The binder covered a stretch of β-sheet on elongation factor 1-beta from the TACK group of archaea, together with the tail of the chain. Leucine and isoleucine side chains made a hydrophobic patch on this surface, bordered by arginines and other polar residues.

Target sequence: MGKVLVLVRLLPEDVETTPETLLERVKEKLPEIYEVLRHQAEPIAFGLQALRMIIAMPEEYIGGTNELEEILSQVQGVSQVDVLNVSRAL

Starting nanobody (VHH): QVQLQESGGGLVQAGGSLRLSCAASGTITDMSVMGWYRQAPGKEREFVATILGEDYTNYADSVKGRFTISRDNAKNTVYLQMNSLKPEDTAVYYCAVDKDFTGRFDYWGQGTQVTVSS

Folding the sequences together gives this model.
């Protein structure tokens, strides 16, 4: 029925950890209730690129994005997880 | 940065149909939200429809079932198919873009007039 869309940014540990690598690892670790709808590389500095994602999750997950953030923080190569926006499905 | 040009407005009898187009120039991605707003004389601008990518849509209650938003990413163009038009739909229709999914529409077209006669 309703979904919550979350804009998340993952910062890599180093320049050798690419957004593509991070995305692969995210998809391996993310439970099926979360769906990566869109993704994009974001250049930061000195060759580092962050991974931006719009992730859908069920509306019944009241209390915010804590589980999602915890899962993403454990992905190999991720140094930081930023939740940039949370909105209902459009 | 992003420029928007609407087209397809005009005069139509109640019950008729129109299709609006909005061509975007500049950097638009499938993470951008494109949408339509409208403003009738003497009223505030109001939400009509939005689309993320090509398939995640939202509609104002007043247009659900009558209007369809769609998007062609290859052409950087968003469309609004308006069916079963009513005089209450008379307004200037604006295309808008939230480029980076911030929750704010920072880019707006100049608008196209839609007039529905009874």
């Amino acid at each position: 029925m309703g979904k919550v869309l979350v804009l998340v940014r993952l910062l890599p540990e180093d320049v050798e950890t690419t957004p593509e690598t991070l995305l692969e690892r995210v998809k391996e670790k993310l439970p099926e209730i979360y769906e990566v709808l869109r993704h994009q590389a974001e250049p930061i500095a000195f060759g580092l690129q962050a991974l931006r994602m719009i992730i859908a999750m069920p509306e019944e997950y009241i209390g915010g994005t804590n589980e999602l953030e915890e899962i993403l923080s454990q992905v190999q190569g991720v140094s930081q997880v930023d939740v940039l926006n949370v909105s209902r499905a459009l | 940065q992003v420029q928007l040009q609407e087209s397809g407005g005009g005069l139509v009898q109640a019950g008729g149909s129109l299709r609006l187009s909005c061509a975007a120039s500049g950097t638009i991605t499938d993470m951008s939200v494109m949408g339509w707003y409208r403003q009738a004389p003497g009223k505030e601008r109001e939400f009509v429809a939005t689309i993320l990518g090509e398939d995640y849509t939202n509609y104002a209650d007043s247009v659900k079932g009558r209007f369809t938003i769609s998007r062609d990413n290859a052409k950087n163009t968003v469309y609004l198919q308006m069916n079963s038009l009513k005089p209450e739909d008379t307004a200037v229709y604006y295309c808008a873009v939230d480029k980076d999914f911030t929750g704010r529409f920072d880019y707006w077209g100049q608008g196209t007039q839609v007039t529905v006669s009874s």

All structures were computed, and every statement about binding rests on a prediction of the interface, with nothing measured. Residues are numbered sequentially along each chain, without an antibody numbering scheme. Target residues are marked as such, and all others belong to the binder. Each round was built on, and compared with, the best design up to that point, called the parent sequence.

In the starting model, Phe101 of CDR3 lay on target Leu5, Leu7 and Ile54, while Asp30 and Met31 of CDR1 met target Arg38. CDR2 reached from that arginine to the target's last residue, Leu90.

Round 1, Leu52Val + Asp55Glu + Asn58Lys + Phe101Trp, ranked lower than the starting design. In the parent, Leu52 and Asn58 rested against target Leu90, and Asp55 formed a salt bridge with target Arg38. Resizing these side chains along with the ring at 101 may have spoiled the fit, but the variant could not be placed reliably, so its contacts were unknown.

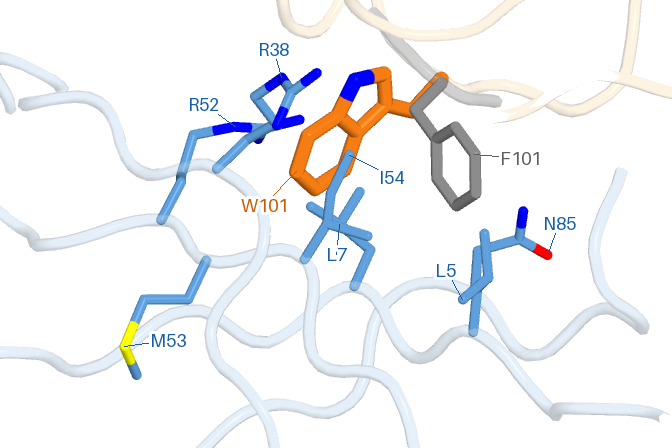
Phe101Trp laid onto the parent's pose near target Leu5, Leu7 and Ile54, with the old side chain gray, the new one orange and target residues blue. The close-ups each come from a single predicted structure, whose polar contacts are dashed; some don't hold up in repeat predictions, and the text doesn't count them.

In round 2, Thr29Gln + Thr50Val was predicted to impair binding. Thr29 had only grazed target Gln40, as had Thr50 target Leu90, and the variant gave no dependable pose. Such light contacts did not explain the loss.

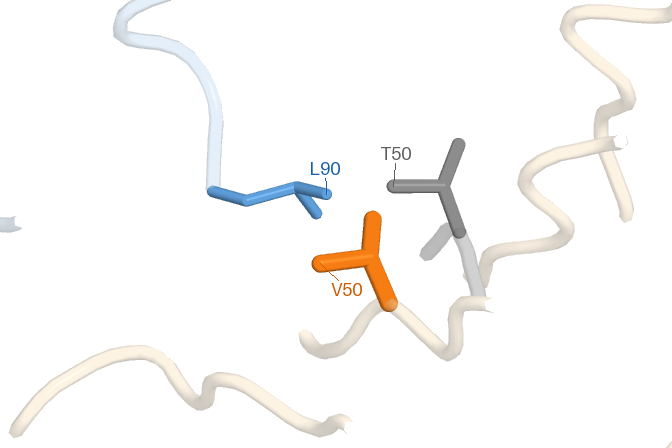
Thr50Val beside target Leu90.

Met31Ile + Phe101Ile, in round 3, was predicted to be harmful. Met31 had lain against target Arg38, Gln40 and Ile54, and Phe101 on the hydrophobic patch. The new pose was uncertain. Isoleucine is also hydrophobic, but it branches near the backbone and may have lacked the reach of either original residue.

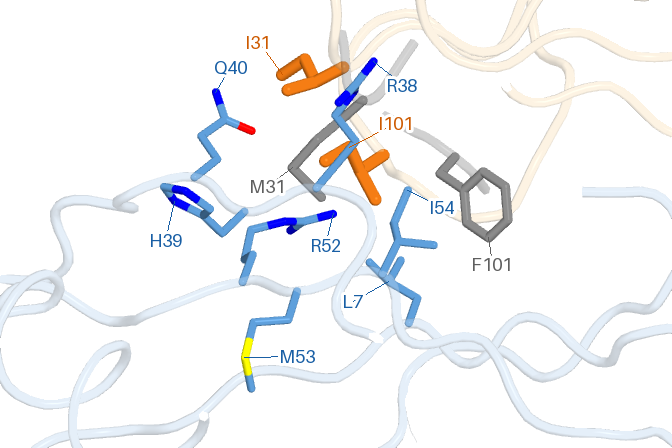
Met31Ile and Phe101Ile with target Leu7, Arg38, Gln40 and Ile54.

Round 4 tried Leu52Ile + Tyr56Gln + Phe101Leu, which ranked lower. It reshaped the side chain at 52, next to target Ile54, and removed aromatic rings from both the hydrophobic patch and target Leu37. Lost nonpolar contact was a plausible cause, though there was no trustworthy model to confirm it.

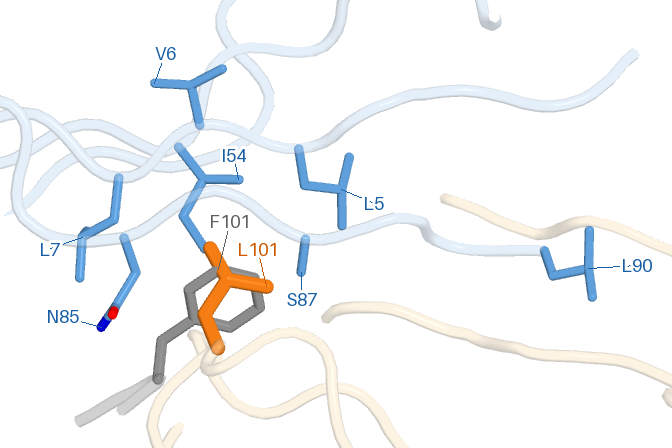
Phe101Leu among target Leu5, Leu7, Ile54 and Asn85.

Round 5, Thr29Ser + Asp30Gln + Asn58Leu + Gly103Ala, was expected to reduce affinity sharply. Asp30 had leaned on target Arg38 and made a backbone hydrogen bond to it, and Asn58 had met target Leu90; the other two positions were marginal. Losing a negative charge beside the arginine may have mattered, but the variant's placement was unresolved.

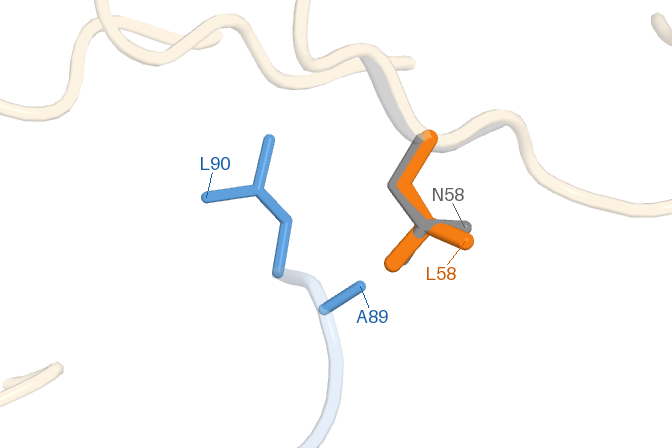
Asn58Leu laid onto the parent's pose, with target Ala89 and Leu90.

In round 6, Tyr56Leu + Thr102Ser ranked higher and became the parent sequence. Tyr56 had rested on target Leu37 and Leu90, whereas leucine only brushed target Leu5 and Leu37. Serine kept threonine's faint contact with target Asn85, and Val33 lost its packing against target Leu90. The contacts thinned, so they did not account for the gain.

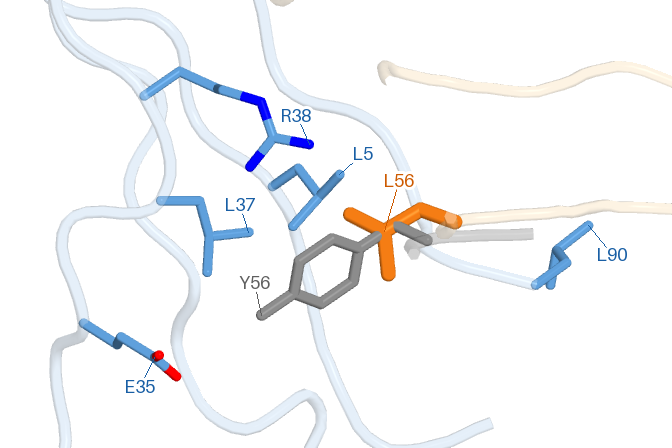
Tyr56Leu with target Leu5, Leu37 and Leu90.

Round 7, Met31Phe + Gly53Thr + Leu56Tyr, was predicted to improve binding and was carried forward. Phe31 kept methionine's partners and added target Leu7, His39, Arg52 and Met53. A flat ring suits such a site because it can cover both hydrophobic side chains and the aliphatic stems of arginines. Thr53, like the glycine, scarcely reached target Arg38. The restored Tyr56 sat differently than at the start, lying against target Lys3, Leu5, Leu37 and Ala56 and hydrogen bonding to target Glu35. Either ring could have contributed to the gain.

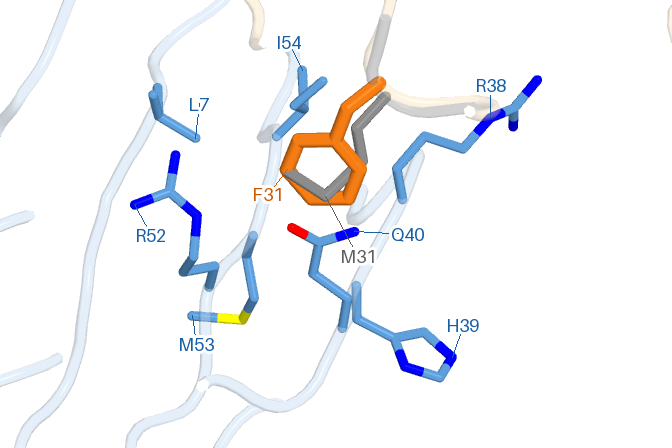
Met31Phe among target Leu7, Arg38, Gln40, Arg52 and Ile54.

Asp30Gln + Phe31Tyr + Phe101Trp ranked far lower in round 8. Asp30 had by then gained a salt bridge with target Arg38, which neutral glutamine could not retain. The other substitutions added a hydroxyl and a larger ring where the two phenylalanines shared target Leu7 and Ile54. With no reliable pose, crowding there remained a conjecture.

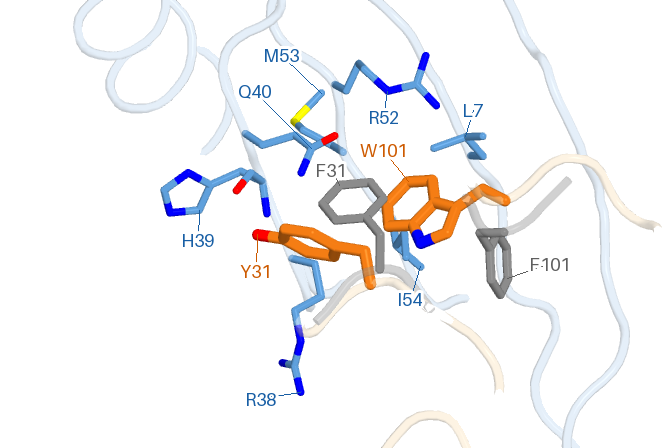
Phe31Tyr and Phe101Trp laid onto the parent's pose, near target Leu7, Arg38, Arg52 and Ile54.

Round 9, Thr53Val + Tyr56Asp + Ser102Gly + Gly103Ser, was predicted to be very harmful. Of the residues replaced, only Tyr56 had made substantial contact. Aspartate would have given up the ring's packing and brought a negative charge near target Glu35. That was a likely liability, although the complex could not be modelled with confidence.

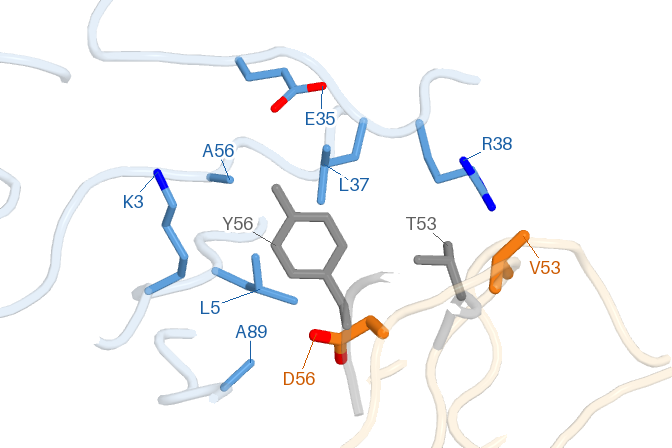
Tyr56Asp and Thr53Val laid onto the parent's pose, with target Lys3, Glu35, Leu37 and Arg38.

In round 10, Thr57Ser + Phe101Asp was expected to reduce affinity greatly. Thr57 had only skimmed target Leu90, while Phe101 had covered target Leu5, Leu7, Ile54 and Ser87. No clear pose emerged, but burying a carboxylate against hydrophobic side chains is costly, which made the aspartate the likelier cause.

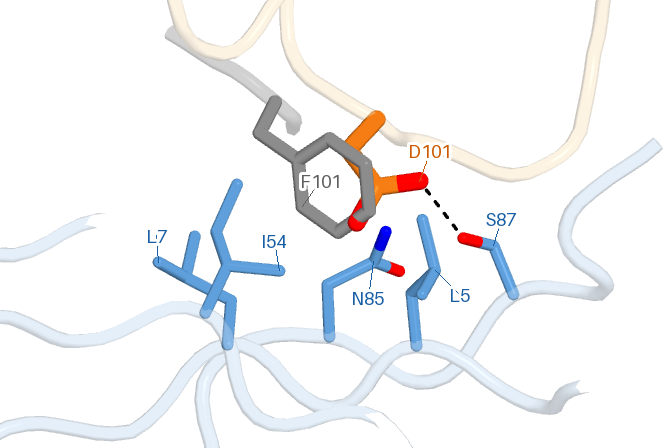
Phe101Asp with target Leu5, Leu7, Ile54 and Ser87.

Round 11 introduced Tyr56Glu + Thr57Gly + Ser102Glu and ranked lower. Glu102 formed a salt bridge with target Arg52. Glu56, however, had none of tyrosine's packing and merely grazed target Leu90, while Gly57 made no lasting contact. The new charge pair apparently did not make up for what CDR2 had lost.

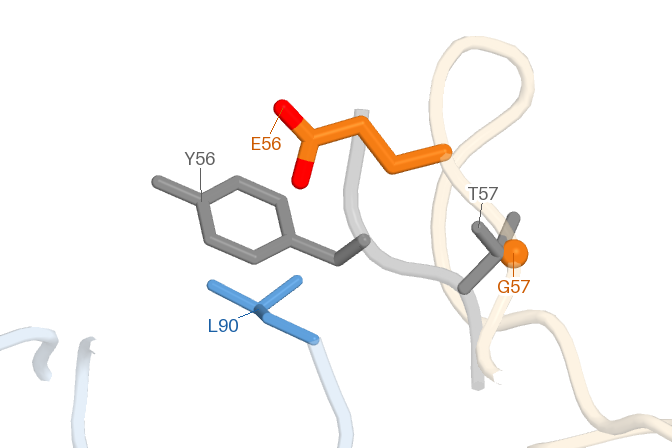
Tyr56Glu and Thr57Gly near target Leu90, with the parent laid onto the variant's pose.

Phe101Trp + Gly103Arg, in round 12, was predicted to impair binding. Tryptophan still covered target Leu5, Leu7 and Ile54, but the backbone hydrogen bond to target Asn85 was gone. Arg103 lay against target Asn85 and Ser87, the latter formerly a partner of Phe101. The added bulk may have shifted the loop enough to break that bond.

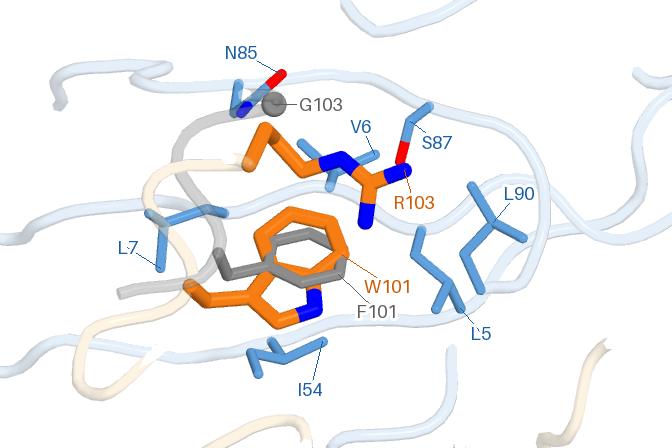
Phe101Trp and Gly103Arg with target Leu5, Leu7, Asn85 and Ser87.

Round 13, Tyr59Phe + Ser102Leu, was predicted to be helpful and supplied the next parent sequence. Position 59 had no consistent target contact with either ring. Leu102 reached target Leu7, Arg52 and Leu84 as well as Asn85, all lightly, while Tyr56 lost its hydrogen bond to target Glu35 and its contact with target Ala56. Extra nonpolar cover may have helped, but the contacts gave no clear explanation.

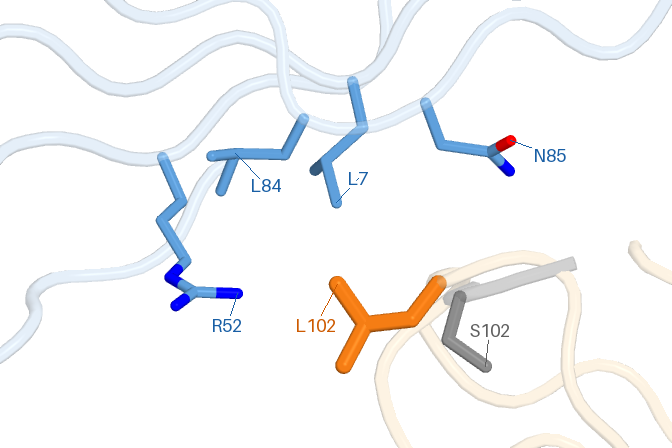
Ser102Leu near target Leu7, Arg52, Leu84 and Asn85.

In round 14, Val33Ser + Gly103Arg ranked far lower. Ser33 gave up valine's slight contact with target Leu90. Arg103 hydrogen bonded to target Asn85 and Tyr56 recovered its lost contacts, but Phe101 came off target Leu7 and Asp30 lost its salt bridge with target Arg38. Both variants carrying Arg103 had thus altered the seating of Phe101, suggesting that a large residue fitted poorly there, although neither tested it alone.

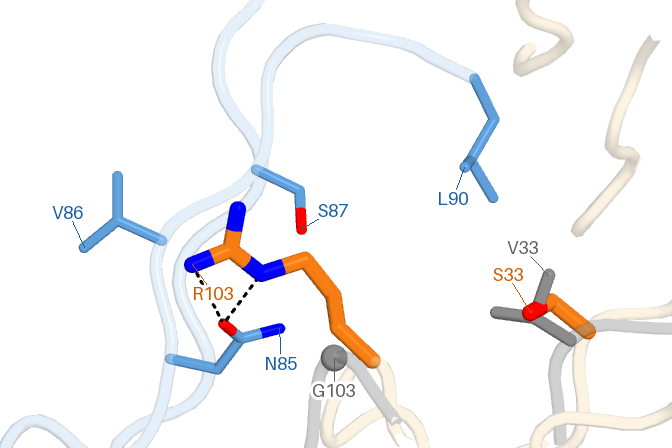
Val33Ser and Gly103Arg with target Asn85, Ser87 and Leu90.

Round 15, Thr53Glu + Thr57Ala + Asp100Glu, was predicted to be harmless but no better, and the parent sequence stayed. Glu53 formed a salt bridge with target Arg38. Glu100, a methylene longer than aspartate, turned a faint contact with target Arg52 into a salt bridge and a backbone hydrogen bond. Ala57 stayed loosely beside target Leu90. The new charge pairs may have done little more than repay the cost of shedding water.

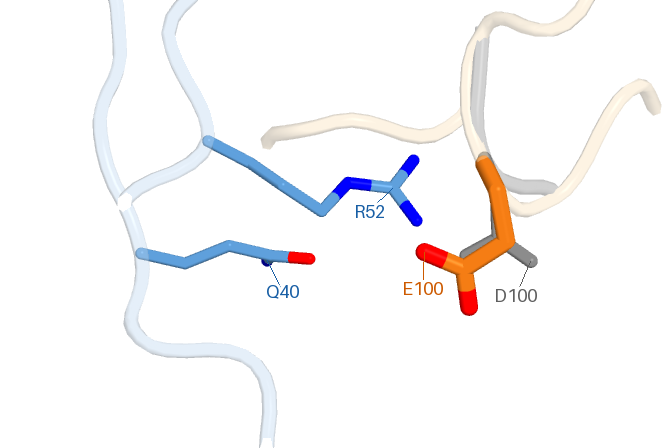
Asp100Glu beside target Gln40 and Arg52.

Thr57Trp + Phe101Gly was predicted to impair binding severely in round 16. Trp57 lay against target Leu90 and made a main-chain hydrogen bond with it, and Leu52 and Tyr56 also gained contacts. Gly101 kept the backbone hydrogen bond to target Asn85 but had no side chain for the hydrophobic patch, and Asp30 lost its salt bridge. Added contact in CDR2 seemed a poor replacement for the ring at 101.

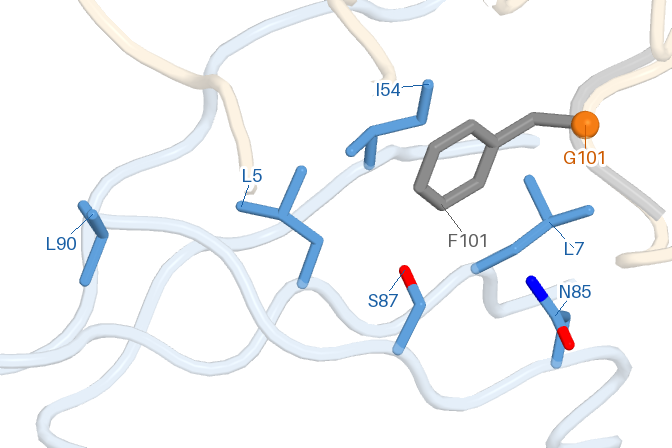
Phe101Gly with target Leu5, Leu7, Ile54 and Asn85.

Round 17, Thr53Glu + Asp100Glu + Leu102Ser, ranked level with the parent sequence and was not kept. The glutamates again paired with target Arg38 and Arg52. Ser102 withdrew to a light contact with target Asn85, and Tyr56 regained target Ala56. As in round 15, additional salt bridges came with no net predicted benefit.

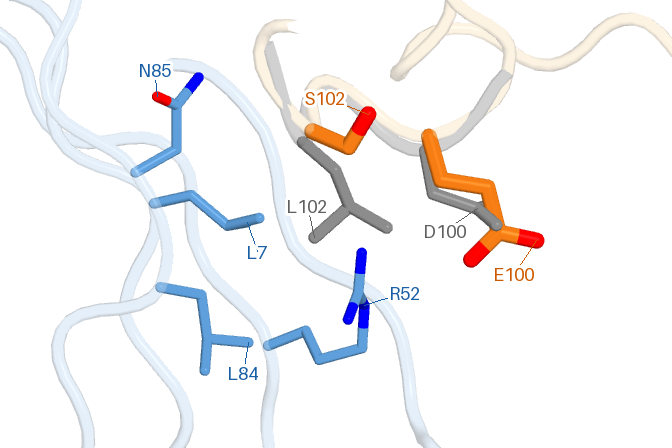
Asp100Glu and Leu102Ser with target Leu7, Arg52, Leu84 and Asn85.

In round 18, Ile28Leu + Thr57Ala + Asp100Glu + Leu102Ser was expected to enhance affinity and became the parent sequence. Glu100 engaged target Arg52 as before, Ser102 brushed target Asn85, and Tyr56 regained target Ala56. This time the backbone of Ala57 hydrogen bonded to that of target Leu90, while position 28 remained without a stable contact. All but Ile28Leu had appeared in rounds 15 or 17, so the gain could have come from their combination, from keeping Thr53, or from an indirect effect of Leu28 on CDR1.

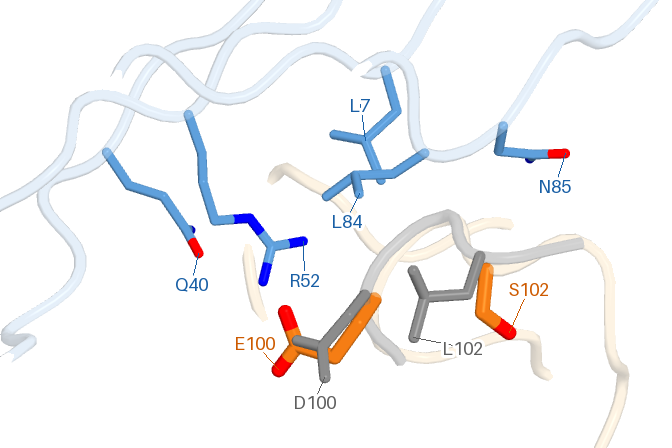
Asp100Glu and Leu102Ser near target Leu7, Gln40, Arg52 and Asn85.

Round 19, Phe31Arg + Phe101Ala, ranked far lower. It removed both rings from target Leu7 and Ile54 and put a positive charge at a position flanked by target Arg38 and Arg52. Lost packing and charge repulsion were both plausible, though the variant had no credible pose to inspect.

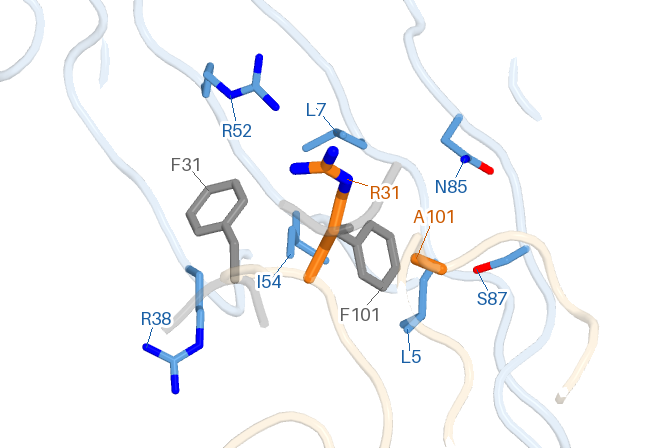
Phe31Arg and Phe101Ala with target Leu7, Arg38, Arg52 and Ile54.

The best design came from round 18. It ranked far higher than the start, had a confidently predicted interface, and carried Ile28Leu + Met31Phe + Gly53Thr + Thr57Ala + Tyr59Phe + Asp100Glu + Thr102Ser.

Final sequence: QVQLQESGGGLVQAGGSLRLSCAASGTLTDFSVMGWYRQAPGKEREFVATILTEDYANFADSVKGRFTISRDNAKNTVYLQMNSLKPEDTAVYYCAVDKEFSGRFDYWGQGTQVTVSS

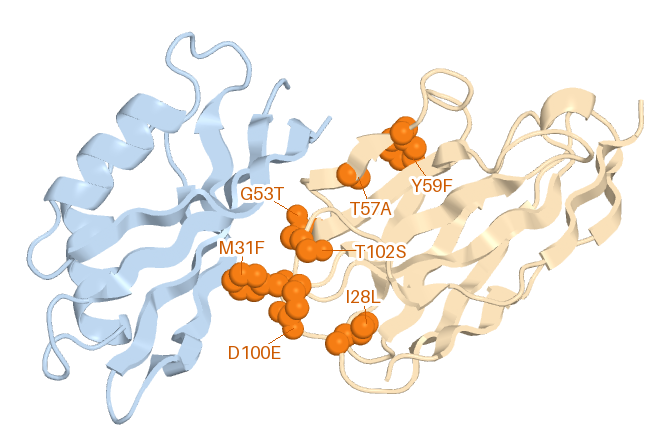
The whole final complex, with the target pale blue, the binder pale orange and side chains that differ from the start as orange spheres.

The predictions favored phenylalanines at 31 and 101, meeting over target Leu7 and Ile54, with a backbone hydrogen bond from 101 to target Asn85. Every variant that replaced Phe101 ranked lower, whether the replacement was larger, smaller, aliphatic or charged. Substitutions always came in groups, however, so each single-position preference was an inference. Alongside Phe31, the favored residue at 56 was tyrosine, spanning target Leu5 and Leu37 and bonding to target Glu35, though leucine had served in an earlier background.

Around those rings, the predictions favored Asp30 against target Arg38, Leu52 on target Ile54, and Ala57 and Asn58 hydrogen bonding to the backbone of the target's tail. Glu100 suited target Arg52, although adding salt bridges did not ensure a higher rank, and position 102 accepted serine or leucine. They argued against charged residues at 31, 56 or 101, glutamine at 30, replacing Gly103, and gaining contacts at the rim at the expense of aromatic packing on the hydrophobic patch.